Interviewer: The target is a CAP domain-containing protein from Mycolicibacterium: MFVVPAAADAAPEVAQAVSAAREGASCGPLKYNPAVEHAADIVNRSTFTFLSHTSENVPIDEPHPVAVTRDLGIDADKVMSLQGAGQDEGKAIKGLLIQGRDAIPDCSYTDFGVSHLYESASGYHLVVAVLVGK

The starting binder is a nanobody: QVQLQESGGGLVQAGGSLRLSCAASGYTSSINLMGWYRQAPGKEREFVAAIYDNGIIFYADSVKGRFTISRDNAKNTVYLQMNSLKPEDTAVYYCAALDLDFLPKRYWGQGTQVTVSS

Predicted structure:
């Protein structure tokens, strides 16, 4: 019987890539957190809406990741938002990992959540990882 | 940081034409989306046209057949040819760009006024 990965999200390749990049750290793995996943999705949807031409409202400013986590009731002293985009998911993930090369192994982060969206008109894959810690 | 500079706005009679230009400057390795949005007095900023780095073009329904977007990648410049202008096209037109390379960043120009008299 094939075992499904424990990550309960729509972005398993993003979550696996972040977890793999964490393996080089002296601390334990990042804990997958559904509340932080919701924060990642909010950040990702703002970029999706701006990239998409189908919304009446244009999100002029990028969401601030500290404000997003606070509004969701996530108790965190540190918040990092990592983002990638590309015309295939692998390229989008590479961009995210390059951006996060210092933050992902940083042991002050303990929890993470991810998001993946595909914008079909442009062909862009959009990926986000939010990292939090106390 | 990318900076966007619009030009080409002005006053024109209904049925007339204008050509908007927007030049991007500053450090850019890739600009994923360039486009035009507009904002009329008392309204929210609305989409007009976009051109993606893969060559895909999209128009708002209200401008299809009248406006043409194009891009000169060597100059990092986007153009909006506006034909058959109507008074309802009166707005401030903003150039926009999306750079997703390091940290998604939205860039906006200062805007250029287009006024179409009846």
């Amino acid at each position: 019987m094939f075992v499904v990965p424990a990550a309960a999200d729509a972005a398993p390749e993003v979550a696996q890539a972040v977890s793999a990049a964490r393996e080089g750290a002296s601390c334990g793995p990042l804990k997958y957190n559904p509340a932080v996943e919701h924060a990642a999705d909010i950040v990702n949807r703002s970029t999706f809406t701006f990239l998409s031409h189908t919304s009446e409202n244009v999100p002029i400013d990028e969401p601030h990741p500290v404000a997003v986590t606070r509004d969701l009731g996530i108790d965190a002293d540190k918040v990092m938002s990592l983002q990638g985009a590309g015309q295939d998911e692998g390229k989008a993930i590479k961009g995210l990992l390059i951006q996060g090369r210092d933050a992902i192994p940083d042991c002050s982060y303990t929890d993470f959540g991810v998001s993946h969206l595909y914008e079909s008109a442009s062909g862009y894959h959009l990926v986000v990882a939010v990292l939090v810690g106390k | 940081q990318v900076q966007l500079q619009e030009s080409g706005g002005g006053l024109v009679q209904a049925g007339g034409s204008l050509r908007l230009s927007c030049a991007a400057s500053g450090y850019t390795s890739s600009i994923n989306l360039m486009g035009w949005y507009r904002q009329a007095p008392g309204k929210e900023r609305e989409f007009v046209a976009a051109i993606y780095d893969n060559g895909i073009i999209f128009y708002a329904d209200s401008v299809k057949g009248r406006f043409t977007i194009s891009r000169d990648n060597a100059k990092n410049t986007v153009y909006l040819q506006m034909n058959s202008l109507k008074p309802e096209d009166t707005a401030v037109y903003y150039c926009a760009a999306l750079d997703l390379d390091f940290l998604p960043k939205r860039y906006w120009g200062q805007g250029t006024q287009v006024t179409v008299s009846s």

Designer: All structures and binding outcomes here are predictions, not measurements.

Interviewer: What do the binder replacements L33->M and R106->T do?

Designer: Predicted affinity falls sharply, so the starting design remains our template, the best so far. Binder L33 touches target L51, while R106, in CDR3, hydrogen-bonds to target S46, P59, D61 and E62. The variant cannot be placed reliably, and neither replacement can be blamed alone.

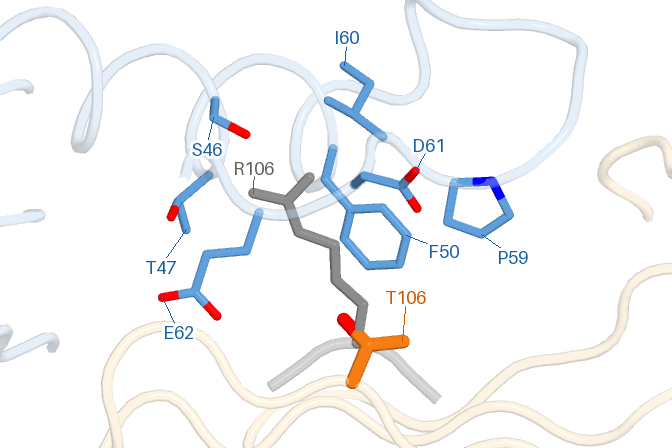
R106->T near target S46, F50 and E62, with the old side chain gray, the new orange and target residues blue. Dashes in these pictures mark polar contacts in a single prediction; some don't hold up in repeat predictions, and the text doesn't count them.

Interviewer: And L33->V with Y52->R?

Designer: The predicted effect is positive, making this the template. V33 still touches target L51. In CDR2, arginine trades tyrosine's hydrogen bond to target H53 for one to the S52 backbone and a salt bridge with E119. That charge pairing plausibly helps, though valine may contribute.

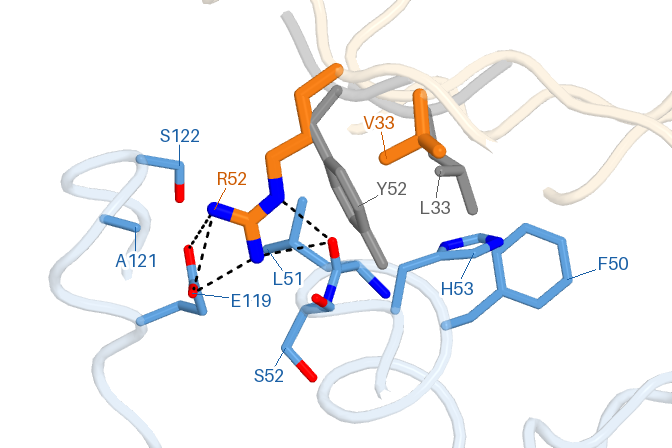
Y52->R and L33->V near target L51 and E119, with the old binder overlaid on the new pose.

Interviewer: What about R52->M with R106->T?

Designer: The pair is predicted to be severely damaging, with no trustworthy pose. Methionine cannot form the salt bridge to target E119, and threonine is probably too short to span target S46 and P59.

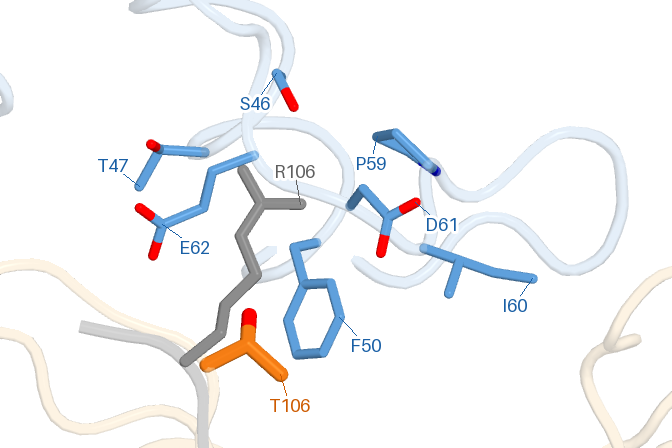
R106->T near target S46 and P59, with the variant overlaid on the template's pose.

Interviewer: How does F58->Y fare?

Designer: Predicted affinity rises, and the template takes the tyrosine. Its ring still rests against target H53, while it gains a hydrogen bond to the target's S52 backbone, presumably through the added hydroxyl.

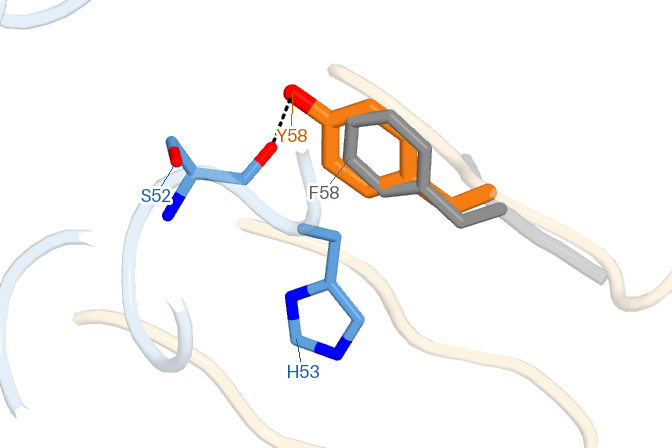
F58->Y beside target S52 and H53.

Interviewer: What happens with A50->L, R52->D and Y58->W?

Designer: They are predicted to destabilize the complex greatly. Leucine touches target H53, as alanine does. Aspartate loses the salt bridge to target E119, which may repel it. Tryptophan reaches target T54 and S55 but forfeits the S52 hydrogen bond.

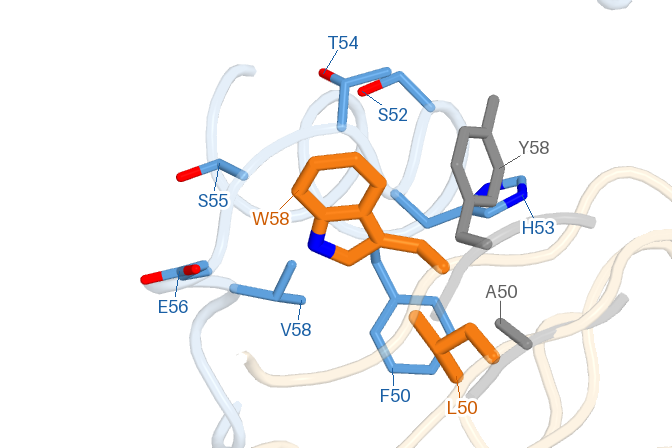
Y58->W and A50->L around target S52, H53, T54 and S55.

Interviewer: And R106->W alone?

Designer: The predicted effect is strongly negative. Tryptophan still lies against target F50 and E62, but the hydrogen bonds to S46, P59, D61 and E62 vanish. Bulk apparently cannot substitute for arginine's flexible reach and multiple hydrogen-bond donors.

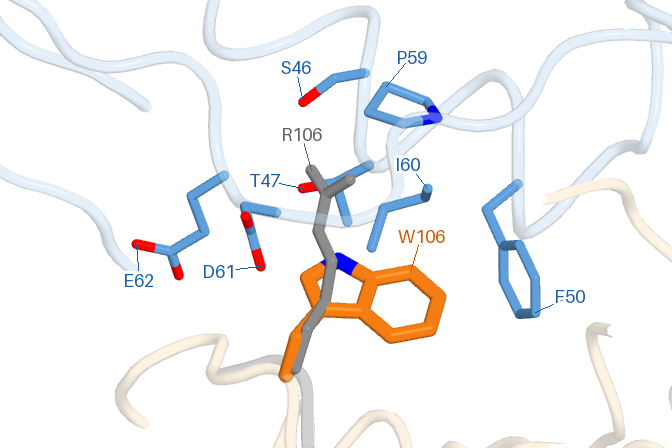
R106->W among target S46, F50, P59 and E62.

Interviewer: What about L98->T, L100->Y and D101->I in CDR3?

Designer: Predicted affinity falls steeply. In the template, L98 touches target F50 and L51, L100 sits among target L51, A85, Y124 and L126, and D101 has no consistent partner. Disturbed hydrophobic packing is plausible, but there is no dependable pose to show it.

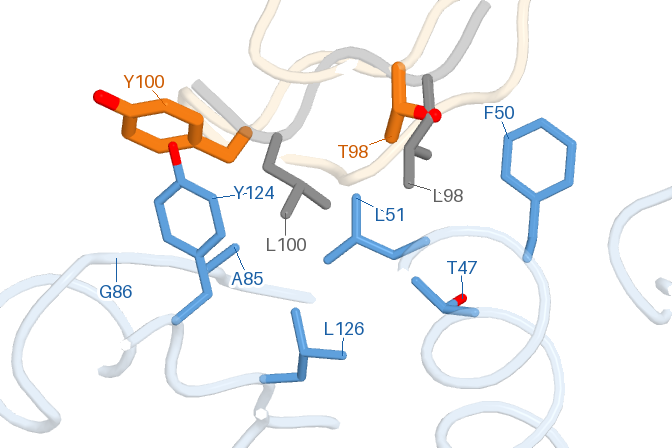
L100->Y and L98->T near target F50, L51 and Y124.

Interviewer: How about L100->V with L103->F?

Designer: This trial is predicted to be damaging. Phenylalanine extends its contact from target Q99 to G95 and I98, but the shorter valine loses target L51, A85 and L126, keeping only Y124. That loss may outweigh the gain.

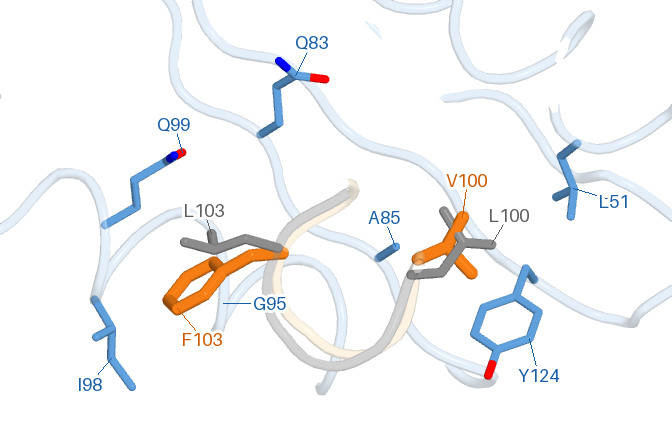
L100->V and L103->F near target A85, Q99 and Y124.

Interviewer: What does R52->I do?

Designer: It is predicted to destabilize the complex. Isoleucine touches target S122 but gives up L51 and the E119 salt bridge, and binder Y58 loses its hydrogen bond. This suggests that a long, positive side chain suits the position.

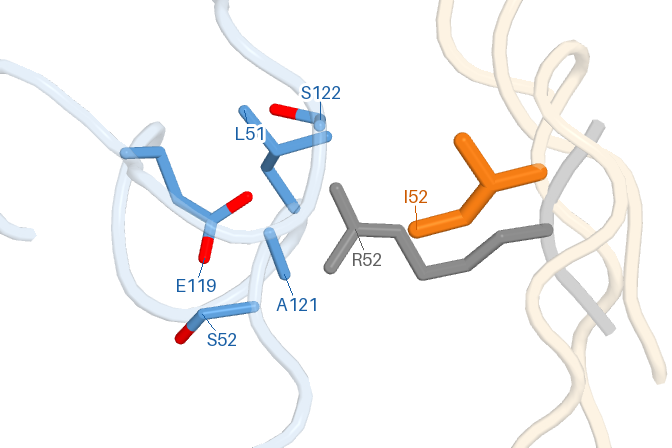
R52->I near target L51, E119 and S122.

Interviewer: And N32->E, L100->M and L103->F together?

Designer: They are predicted to be advantageous, and all enter the template. In CDR1, E32 keeps the hydrogen bond to target Y124 and adds packing there. Flexible M100 retains target A85, Y124 and L126, while F103 adds target Q83. Binder F102 also gains a backbone hydrogen bond with target A85. The individual contributions cannot be separated.

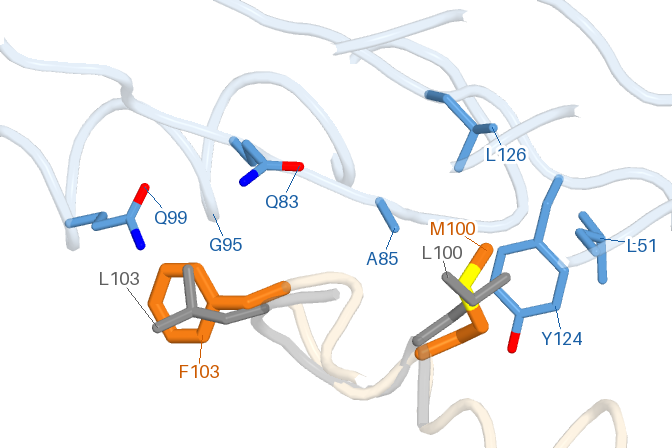
L100->M and L103->F near target Q83, A85, Q99 and L126.

Interviewer: What comes of R106->V?

Designer: Predicted affinity drops a long way. Valine touches target F50 but loses E62 and the whole hydrogen-bond network, as expected for a short, nonpolar side chain.

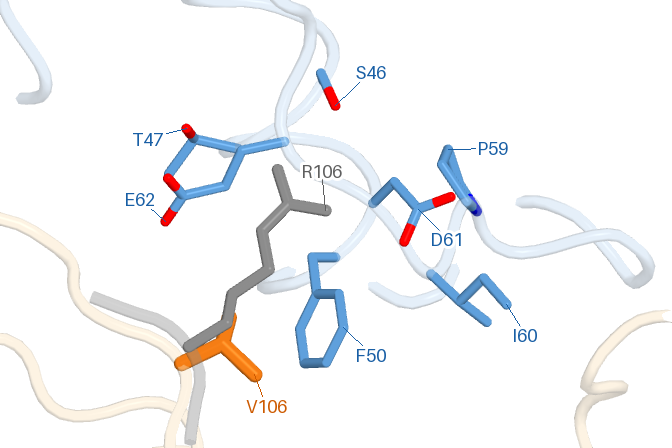
R106->V near target S46, F50 and E62.

Interviewer: And F102->L with F103->W?

Designer: These are predicted to stabilize the complex, giving a new template. L102 preserves the backbone bond to target A85 and the contact with G95. The larger W103 keeps target Q83 and Q99 and adds G95 and I98. Broader coverage of that helix may help, though the trial does not isolate it.

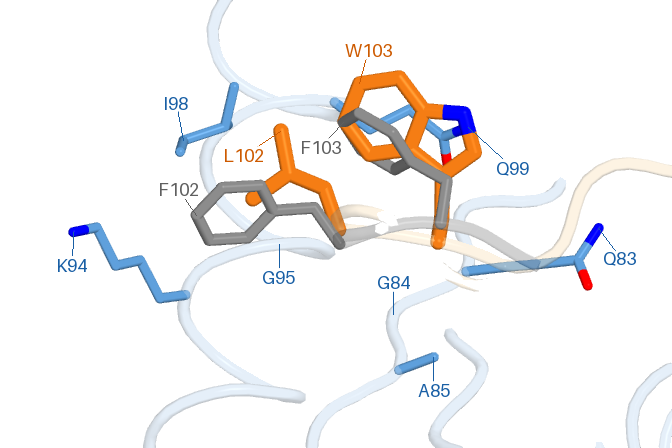
F102->L and F103->W beside target A85, G95, I98 and Q99.

Interviewer: How do P104->V and R106->Y fare?

Designer: Their predicted effect is heavily negative. Valine keeps target T47 but loses Q83, and tyrosine retains only target F50, with none of arginine's hydrogen bonds. Binder W103 also loses target Q83 and Q99, perhaps because proline's rigidity helps shape the loop.

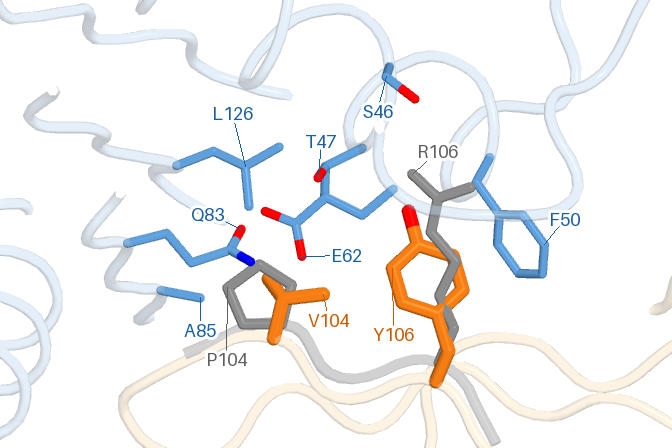
R106->Y and P104->V near target T47, F50 and Q83.

Interviewer: What about E32->V with L102->V?

Designer: Predicted affinity falls. V32 gains contact with target L51 but cannot hydrogen-bond to Y124 through its side chain. V102 keeps the backbone bond to target A85 but no longer reaches G95. Either loss could matter.

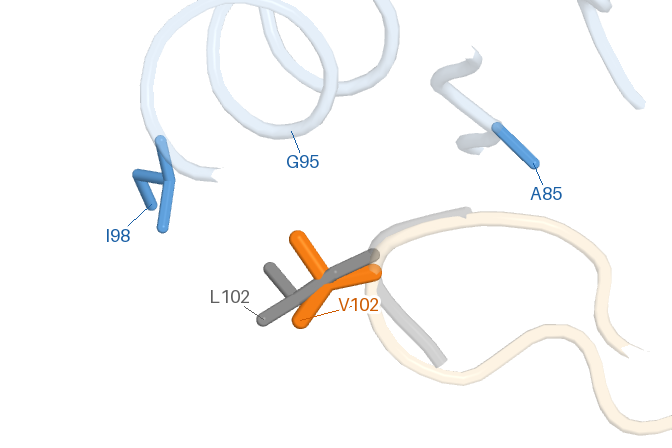
L102->V near target A85, G95 and I98.

Interviewer: And M100->D with L102->R?

Designer: They are predicted to be highly damaging. No reliable pose emerges, so I can only infer that charges fit poorly where the template sets nonpolar side chains against target A85, G95, Y124 and L126.

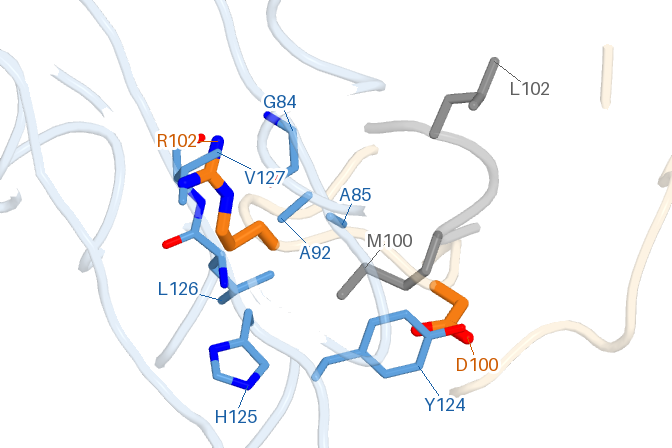
L102->R and M100->D near target A85, Y124 and L126, with the variant overlaid on the template's pose.

Interviewer: What happens with Y58->F, M100->L and R106->T?

Designer: A large fall in affinity is predicted. Phenylalanine loses the bond to target S52, leucine exchanges target L126 for L51, and threonine keeps only target F50. Losing arginine is the likeliest main cause, given its single replacements, but the others may contribute.

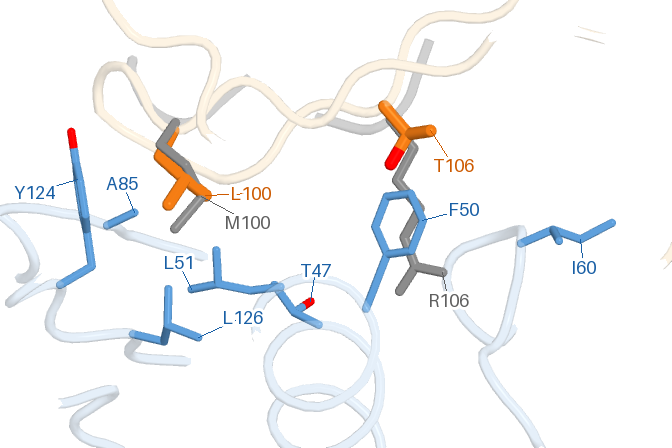
R106->T and M100->L near target F50, L51 and L126.

Interviewer: Which design is best overall?

Designer: The template carrying N32->E, L33->V, Y52->R, F58->Y, L100->M, F102->L and L103->W, whose predicted affinity is far above the starting design's: QVQLQESGGGLVQAGGSLRLSCAASGYTSSIEVMGWYRQAPGKEREFVAAIRDNGIIYYADSVKGRFTISRDNAKNTVYLQMNSLKPEDTAVYYCAALDMDLWPKRYWGQGTQVTVSS

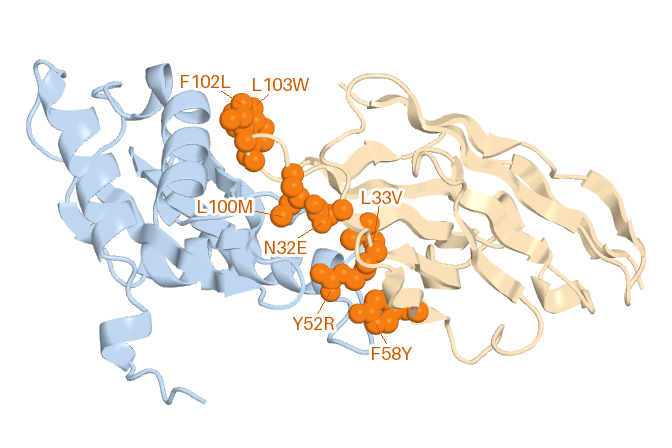
The final complex, with the target pale blue, the binder pale orange and side chains that differ from the start as orange spheres.

Interviewer: What does this target want from a binder?

Designer: Above all, the predictions favor arginine at binder position 106, hydrogen-bonding to target S46 and the loop backbone around P59. In CDR2, they favor R52 pairing with target E119, and Y58 offering a ring to target H53 and a hydroxyl to the S52 backbone.

With less certainty, because the replacements come in groups, they favor a hydrogen-bonding side chain at binder position 32 for target Y124, and a hydrophobic CDR3. That means L98 against target F50 and L51, M100 reaching target A85 and L126, L102 and W103 covering the target helix around G95, and P104 beside target T47 and Q83.

They argue against trading either arginine's polar contacts for packing alone, and against short or charged side chains at binder positions 100 and 102.